Scientist: The target is the arginine repressor from the Enterobacter cloacae complex: MNPQLRPAPDAARTVSEMVVSVEHNSEFILIHTVAGYGRAVARILDYHQLPEILGVVAGSSIVWVAPRVVKRTALVHKQINYFTQNALIFTKNRLH

The starting minibinder is: SERIRRILEAADPGFVPQVIQMLAKIARLRETTPGFVRILENIILSELRRLGEPDDLRAEVRAFLRDAAREHGIRVRFEDDPQ

Folding the sequences together gives this model.
């Protein structure tokens, strides 16, 4: 089943609405999120299986993204920025 | 290493399970290097810094990761492992 063909919406919001900033260094990417949305953003990244991402670790308002290839951290940063602008999040009561 | 675990679990009980999951992913890579564990060390150090801890805790973080890997039967290589 392709999840992008079957959204289950009550309310849909782009991931970018929950993302404050996306930063990187030479080793990993940091996604700063609205408080309480770190795990939701991380879950969405895992769901979409971006091939250059090894894995993610989420806190309450931050997501650490490990690139599969460290030399490509800047590329992963660009991929995440494009992804966060177009991905949808379906939320219920999480904004409270 | 027990200090690190206690700090992380007190701040977010879900953080350590995510770290263990990442260790398992690193262990399954066909072409792994100690650099992947170094990335995980840096992620944990970043979280500790956010929590107000000193920034000289790499050795303790590494010990925590060794213990966590051993406890879960995960085999990974660290940068300072002897040859």
């Amino acid at each position: 089943m392709n999840p992008q063909l079957r959204p289950a919406p009550d309310a849909a919001r782009t991931v970018s609405e929950m993302v404050v900033s996306v930063e990187h260094n030479s080793e990993f990417i940091l996604i700063h999120t609205v408080a309480g949305y770190g795990r939701a953003v991380a879950r969405i990244l895992d769901y979409h299986q971006l091939p250059e991402i090894l894995g993610v670790v989420a806190g309450s308002s931050i997501v650490w993204v490990a690139p599969r290839v460290v030399k490509r951290t800047a590329l992963v940063h660009k991929q995440i920025n494009y992804f966060t602008q177009n991905a949808l999040i379906f939320t219920k009561n999480r904004l409270h | 290493s027990e200090r690190i675990r206690r700090i992380l679990e007190a701040a977010d009980p879900g953080f350590v399970p995510q770290v263990i999951q990442m260790l398992a992913k690193i262990a399954r890579l066909r072409e792994t290097t100690p650099g992947f564990v170094r990335i995980l060390e840096n992620i944990i150090l970043s979280e500790l810094r956010r929590l107000g801890e000193p920034d000289d805790l790499r050795a303790e973080v590494r010990a925590f990761l060794r213990d966590a890997a051993r406890e879960h039967g995960i085999r990974v290589r660290f940068e300072d492992d002897p040859q």

All structures and binding outcomes here are computed, not measured.

What does Q18R do to the binder?

Colleague: It is predicted to bind far more weakly. Q18, in binder helix 2, lies against target V57 and A58 and hydrogen-bonds to the A58 backbone. Arginine is longer and charged, so it may not fit that arrangement, though the mutant's pose is uncertain.

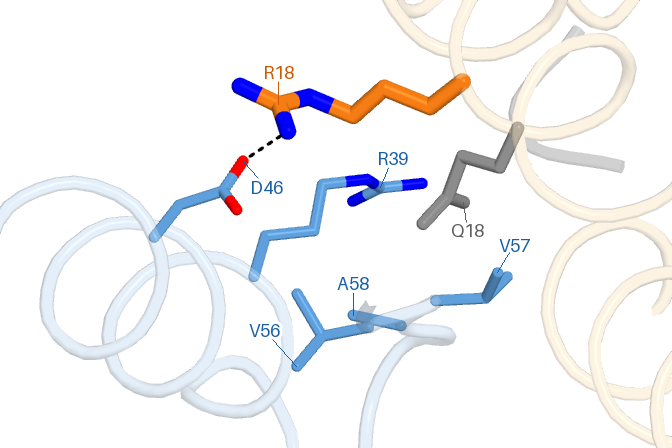
Q18R near target V57 and A58, with the old side chain gray, the new one orange and target residues blue. Dashes in these pictures mark polar contacts in a single prediction; the description keeps to bonds found in a majority of the models.

Scientist: What about K25V?

Colleague: Computed binding drops sharply. K25, also in helix 2, only grazes target D46, L54 and G55. Valine is shorter and less suited to a helix, but no reliable pose emerges, and such light contacts don't explain the loss.

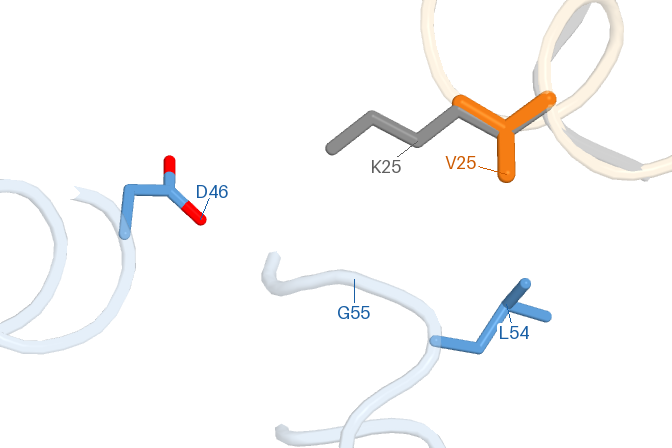
K25V laid onto the earlier pose, near target D46, L54 and G55.

Scientist: And K25A+S46R?

Colleague: This mutant is predicted to bind much more weakly, with no clear placement. Besides losing the lysine, it puts a bulky arginine where the small S46 of helix 3 meets target W64. Either change could be responsible.

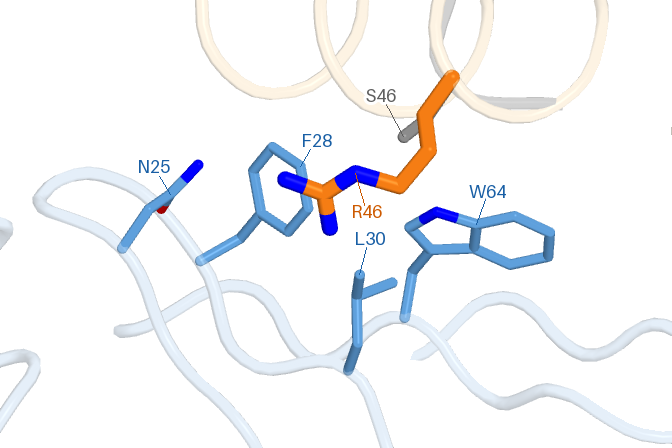
S46R laid onto the earlier pose, near target F28 and W64.

Scientist: How does F15M fare?

Colleague: Computed binding is about the same. In helix 2, methionine covers target V57 and W64 just as phenylalanine does, suggesting that a hydrophobic side chain serves here without a ring. F15 stays.

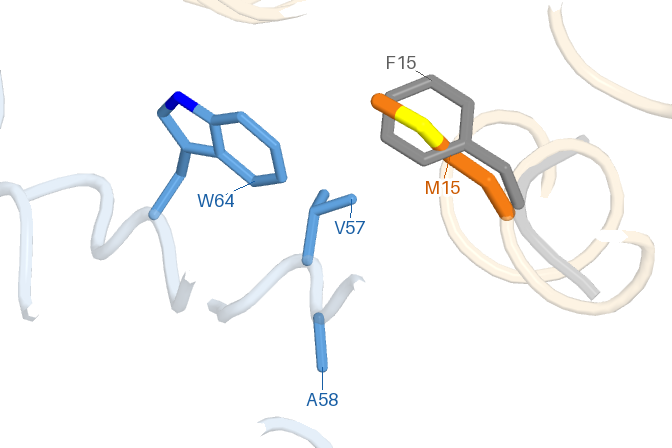
F15M near target V57, A58 and W64.

Scientist: What happens with I43V?

Colleague: Predicted binding hardly moves. I43, in helix 3, touches target F28 and W64, while the smaller valine keeps only W64. Binder F15 gains target A58, and binder E47 loses W64. The trim seems tolerated but isn't kept.

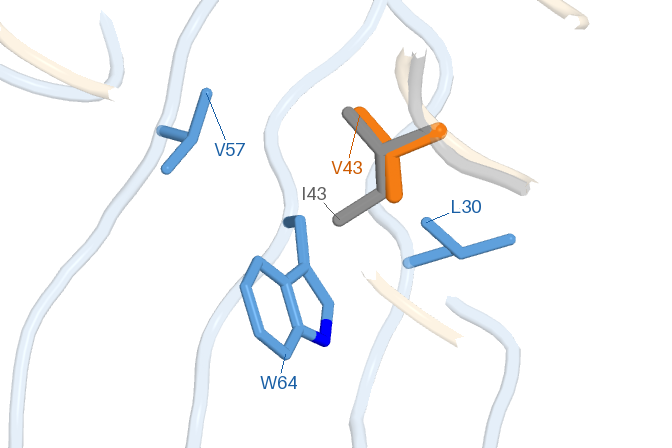
I43V with the old binder laid onto the new pose, near target V57 and W64.

Scientist: And I43G?

Colleague: Computed binding goes down, and the pose becomes uncertain. Glycine leaves no side chain to meet target F28 and W64, and it tends to loosen helices. The position probably needs some hydrophobic bulk.

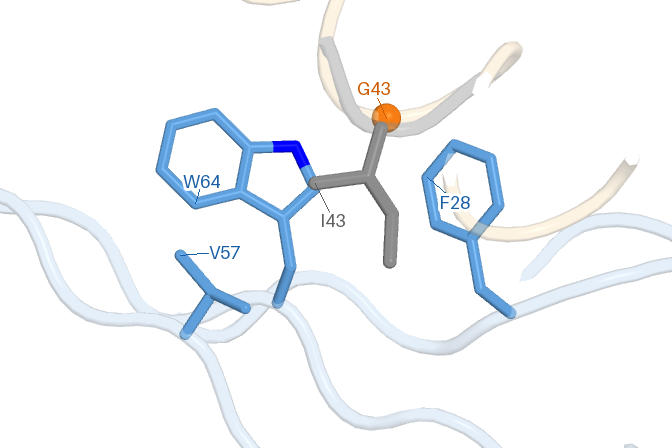
I43G laid onto the earlier pose, near target F28, V57 and W64.

Scientist: What does E47D give?

Colleague: It is predicted to bind more weakly. E47, in helix 3, rests against target W64. Aspartate keeps the charge but is a carbon shorter and may not reach the ring, though there is no trustworthy pose to check.

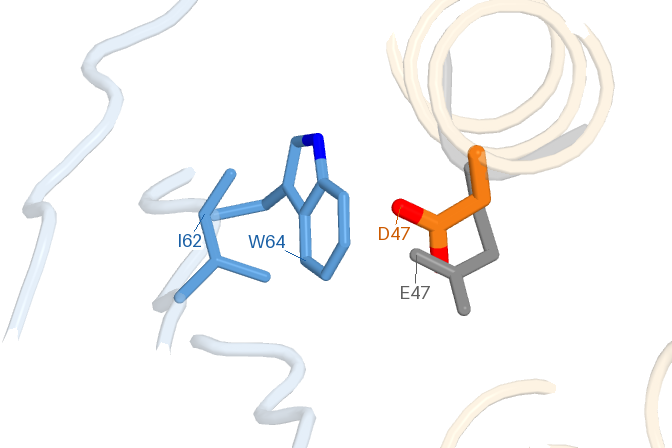
E47D laid onto the earlier pose, near target I62 and W64.

Scientist: How about Q18Y?

Colleague: Computed binding falls steeply, leaving no settled pose. Tyrosine's rigid ring probably cannot sit against target V57 and A58 while reproducing glutamine's backbone hydrogen bond.

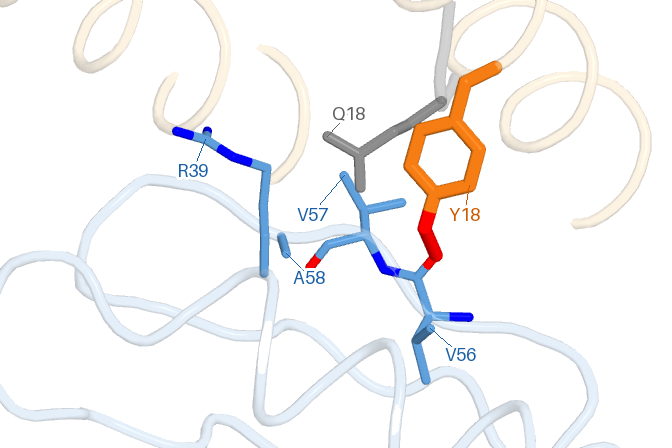
Q18Y near target V56, V57 and A58.

Scientist: What about F15H+I26D?

Colleague: The pair is predicted to bind far more weakly and can't be placed reliably. Histidine makes the contact with target V57 and W64 more polar, while aspartate puts a charge where I26, in helix 2, brushes target L54. Both may clash with a hydrophobic surface, but their effects can't be separated.

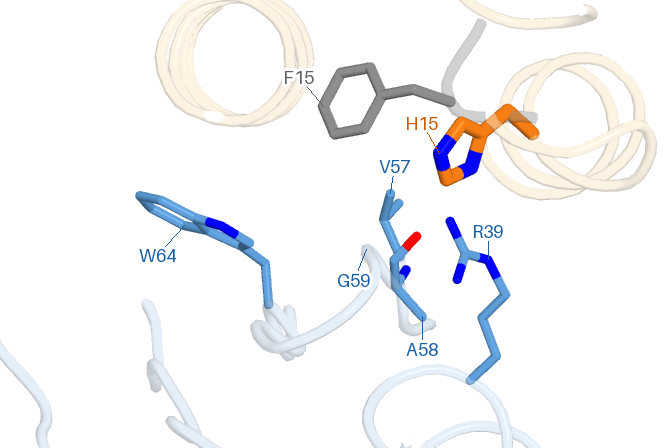
F15H near target V57, A58 and W64.

Scientist: And I43V+E47V?

Colleague: Computed binding goes down, with the pose in doubt. Both changes shorten side chains that meet target W64. Since I43V alone makes little difference, suspicion falls on E47V or on trimming both together.

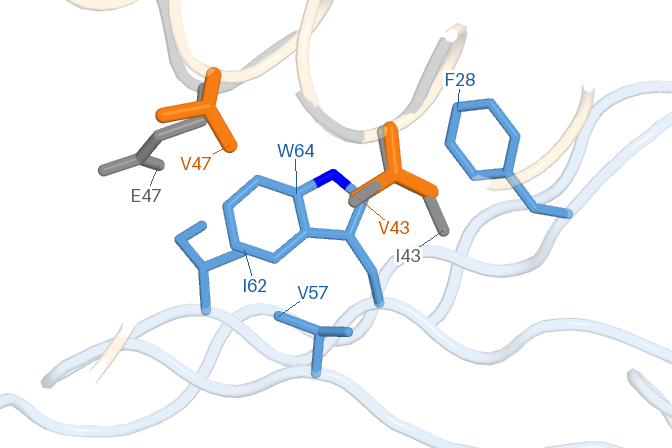
I43V+E47V near target F28, I62 and W64.

Scientist: What does E47Q do?

Colleague: It is predicted to bind far more tightly and becomes the best design so far. Glutamine still lies against target W64, while binder I26 gains contact with target L54 and binder N42 with target E27. Keeping glutamate's length without its charge plausibly suits the aromatic ring, which would also fit the shorter aspartate and valine failing to help.

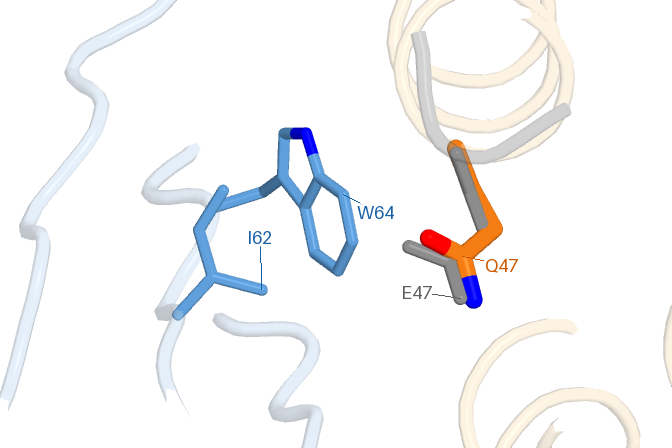
E47Q near target I62 and W64.

Scientist: From that design, what about Q47E+D56N?

Colleague: Computed binding goes down a long way. Glutamate still touches target W64, but binder N42 loses its packing against target E27, and binder I43 loses target V57. Binder position 56, in a loop, makes no lasting contact either way. The restored charge is the likely cause, since this reverses E47Q, which we keep.

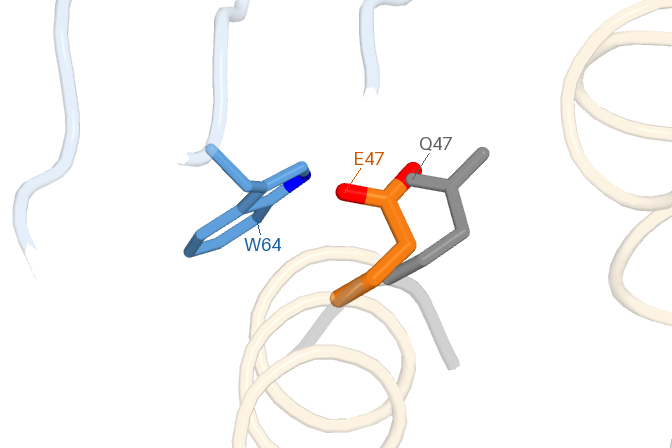
Q47E beside target W64.

Scientist: How does Q18A+S46T fare?

Colleague: It is predicted to bind much more weakly. Alanine keeps target V57 but loses A58 and the backbone hydrogen bond. Threonine keeps target F28 and W64 but loses serine's hydrogen bond to W64. Binder D12 gains target G59 and the S60 backbone, while binder I26 and I43 each lose a contact. The missing hydrogen bonds may explain the drop, but neither change is isolated.

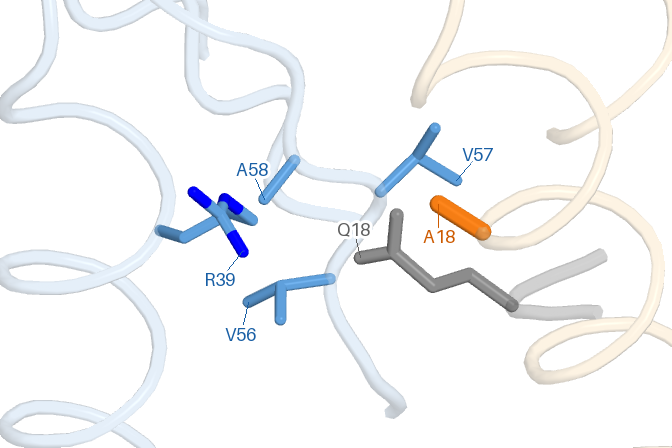
Q18A near target V56, V57 and A58.

Scientist: And Q18M?

Colleague: Computed binding drops heavily, and no dependable pose remains. Methionine is close to glutamine in size but cannot donate a hydrogen bond to the backbone of target A58. Together with the other replacements here, that suggests the amide itself matters.

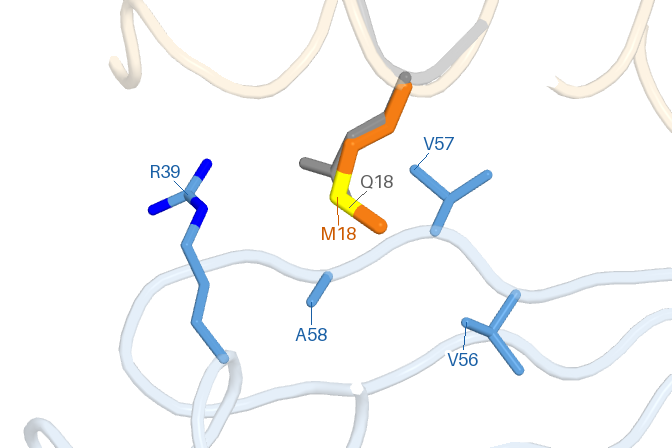
Q18M near target V56, V57 and A58.

Scientist: What happens with F36H+I39M?

Colleague: Computed binding goes up, making this the best design so far. In helix 3, F36 lies against target L54 and R68, whereas histidine hydrogen-bonds to the R68 backbone. I39 touches target A66 and V70, whereas the longer methionine reaches E27, A66 and P67. Binder M22 and K25 pick up target L54, although I26, N42 and I43 each lose a contact. The new hydrogen bond and methionine's flexibility may both suit this loop-lined edge, but the credit can't be divided.

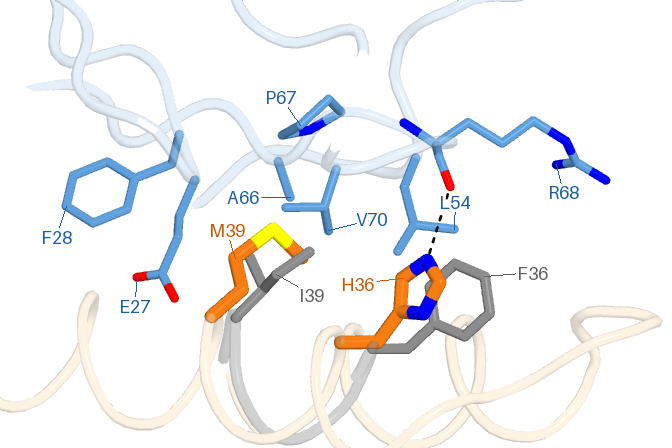
F36H+I39M near target E27, A66, P67 and R68.

Scientist: Building on that, what about T32P?

Colleague: Predicted binding is essentially unchanged. Neither residue at this binder loop position stays in touch with the target, though binder Q18 loses its packing against target A58. T32 stays.

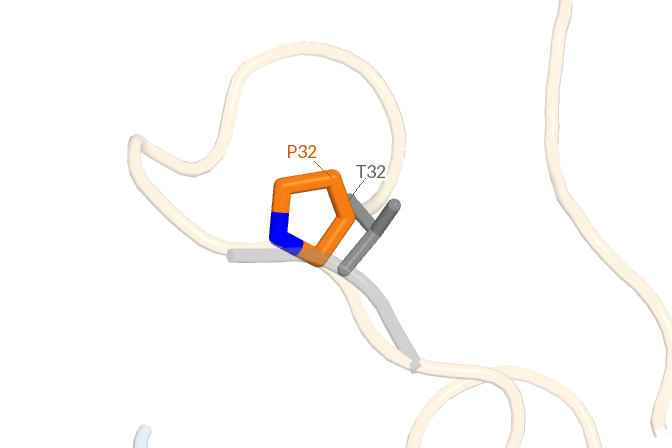
T32P, with no target residue close enough to be drawn.

Scientist: And D12P+I43Y?

Colleague: The mutant is predicted to bind far more weakly, with an unresolved pose. D12, in a binder loop, only skims target A58 and G59, and proline could reshape that loop. Tyrosine may crowd target F28 and W64, where isoleucine fits. Either could account for the loss.

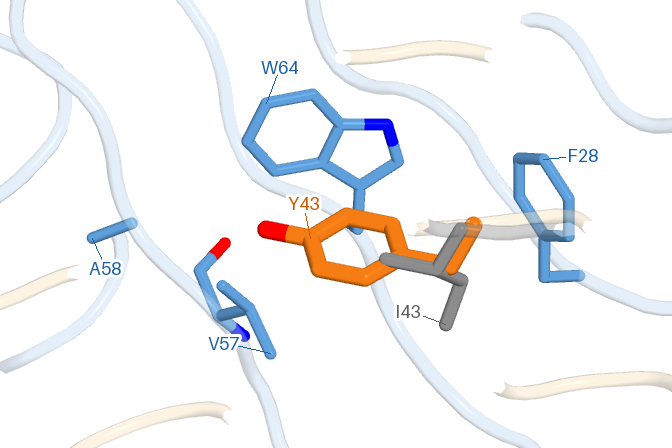
I43Y laid onto the earlier pose, near target F28, V57 and W64.

Scientist: Which design comes out best overall?

Colleague: The one carrying F36H+I39M+E47Q, which has a confidently modelled interface and is predicted to bind far more tightly than the start: SERIRRILEAADPGFVPQVIQMLAKIARLRETTPGHVRMLENIILSQLRRLGEPDDLRAEVRAFLRDAAREHGIRVRFEDDPQ

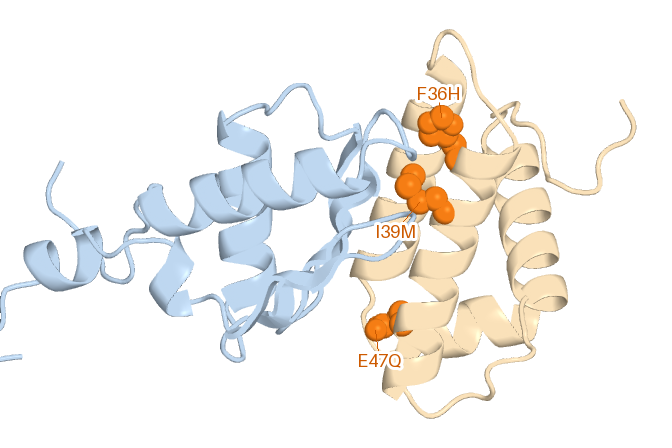
The final complex, with the target pale blue, the binder pale orange and the changed side chains as orange spheres.

Scientist: What does this target want from a binder?

Colleague: The predictions favor covering its largely hydrophobic strands, with a few well-placed hydrogen bonds. In binder helix 2, that means phenylalanine or methionine at 15 against target V57 and W64, and glutamine at 18 for the A58 backbone. M22, never varied, covers target L54 to V56 and A66, and K25 is worth keeping beside L54.

In helix 3, they favor isoleucine or valine at 43, serine at 46 and neutral glutamine at 47, all around target W64. H36 and M39, as a pair, engage target A66 to R68, while binder N42 and R50 hydrogen-bond to target E27 and S61.

They argue against replacing Q18 or K25, glycine at 43, and an acidic or shortened side chain at 47. Bulky residues at 43 or 46 and polar ones at 15 or 26 also look risky, though those appear only alongside other changes.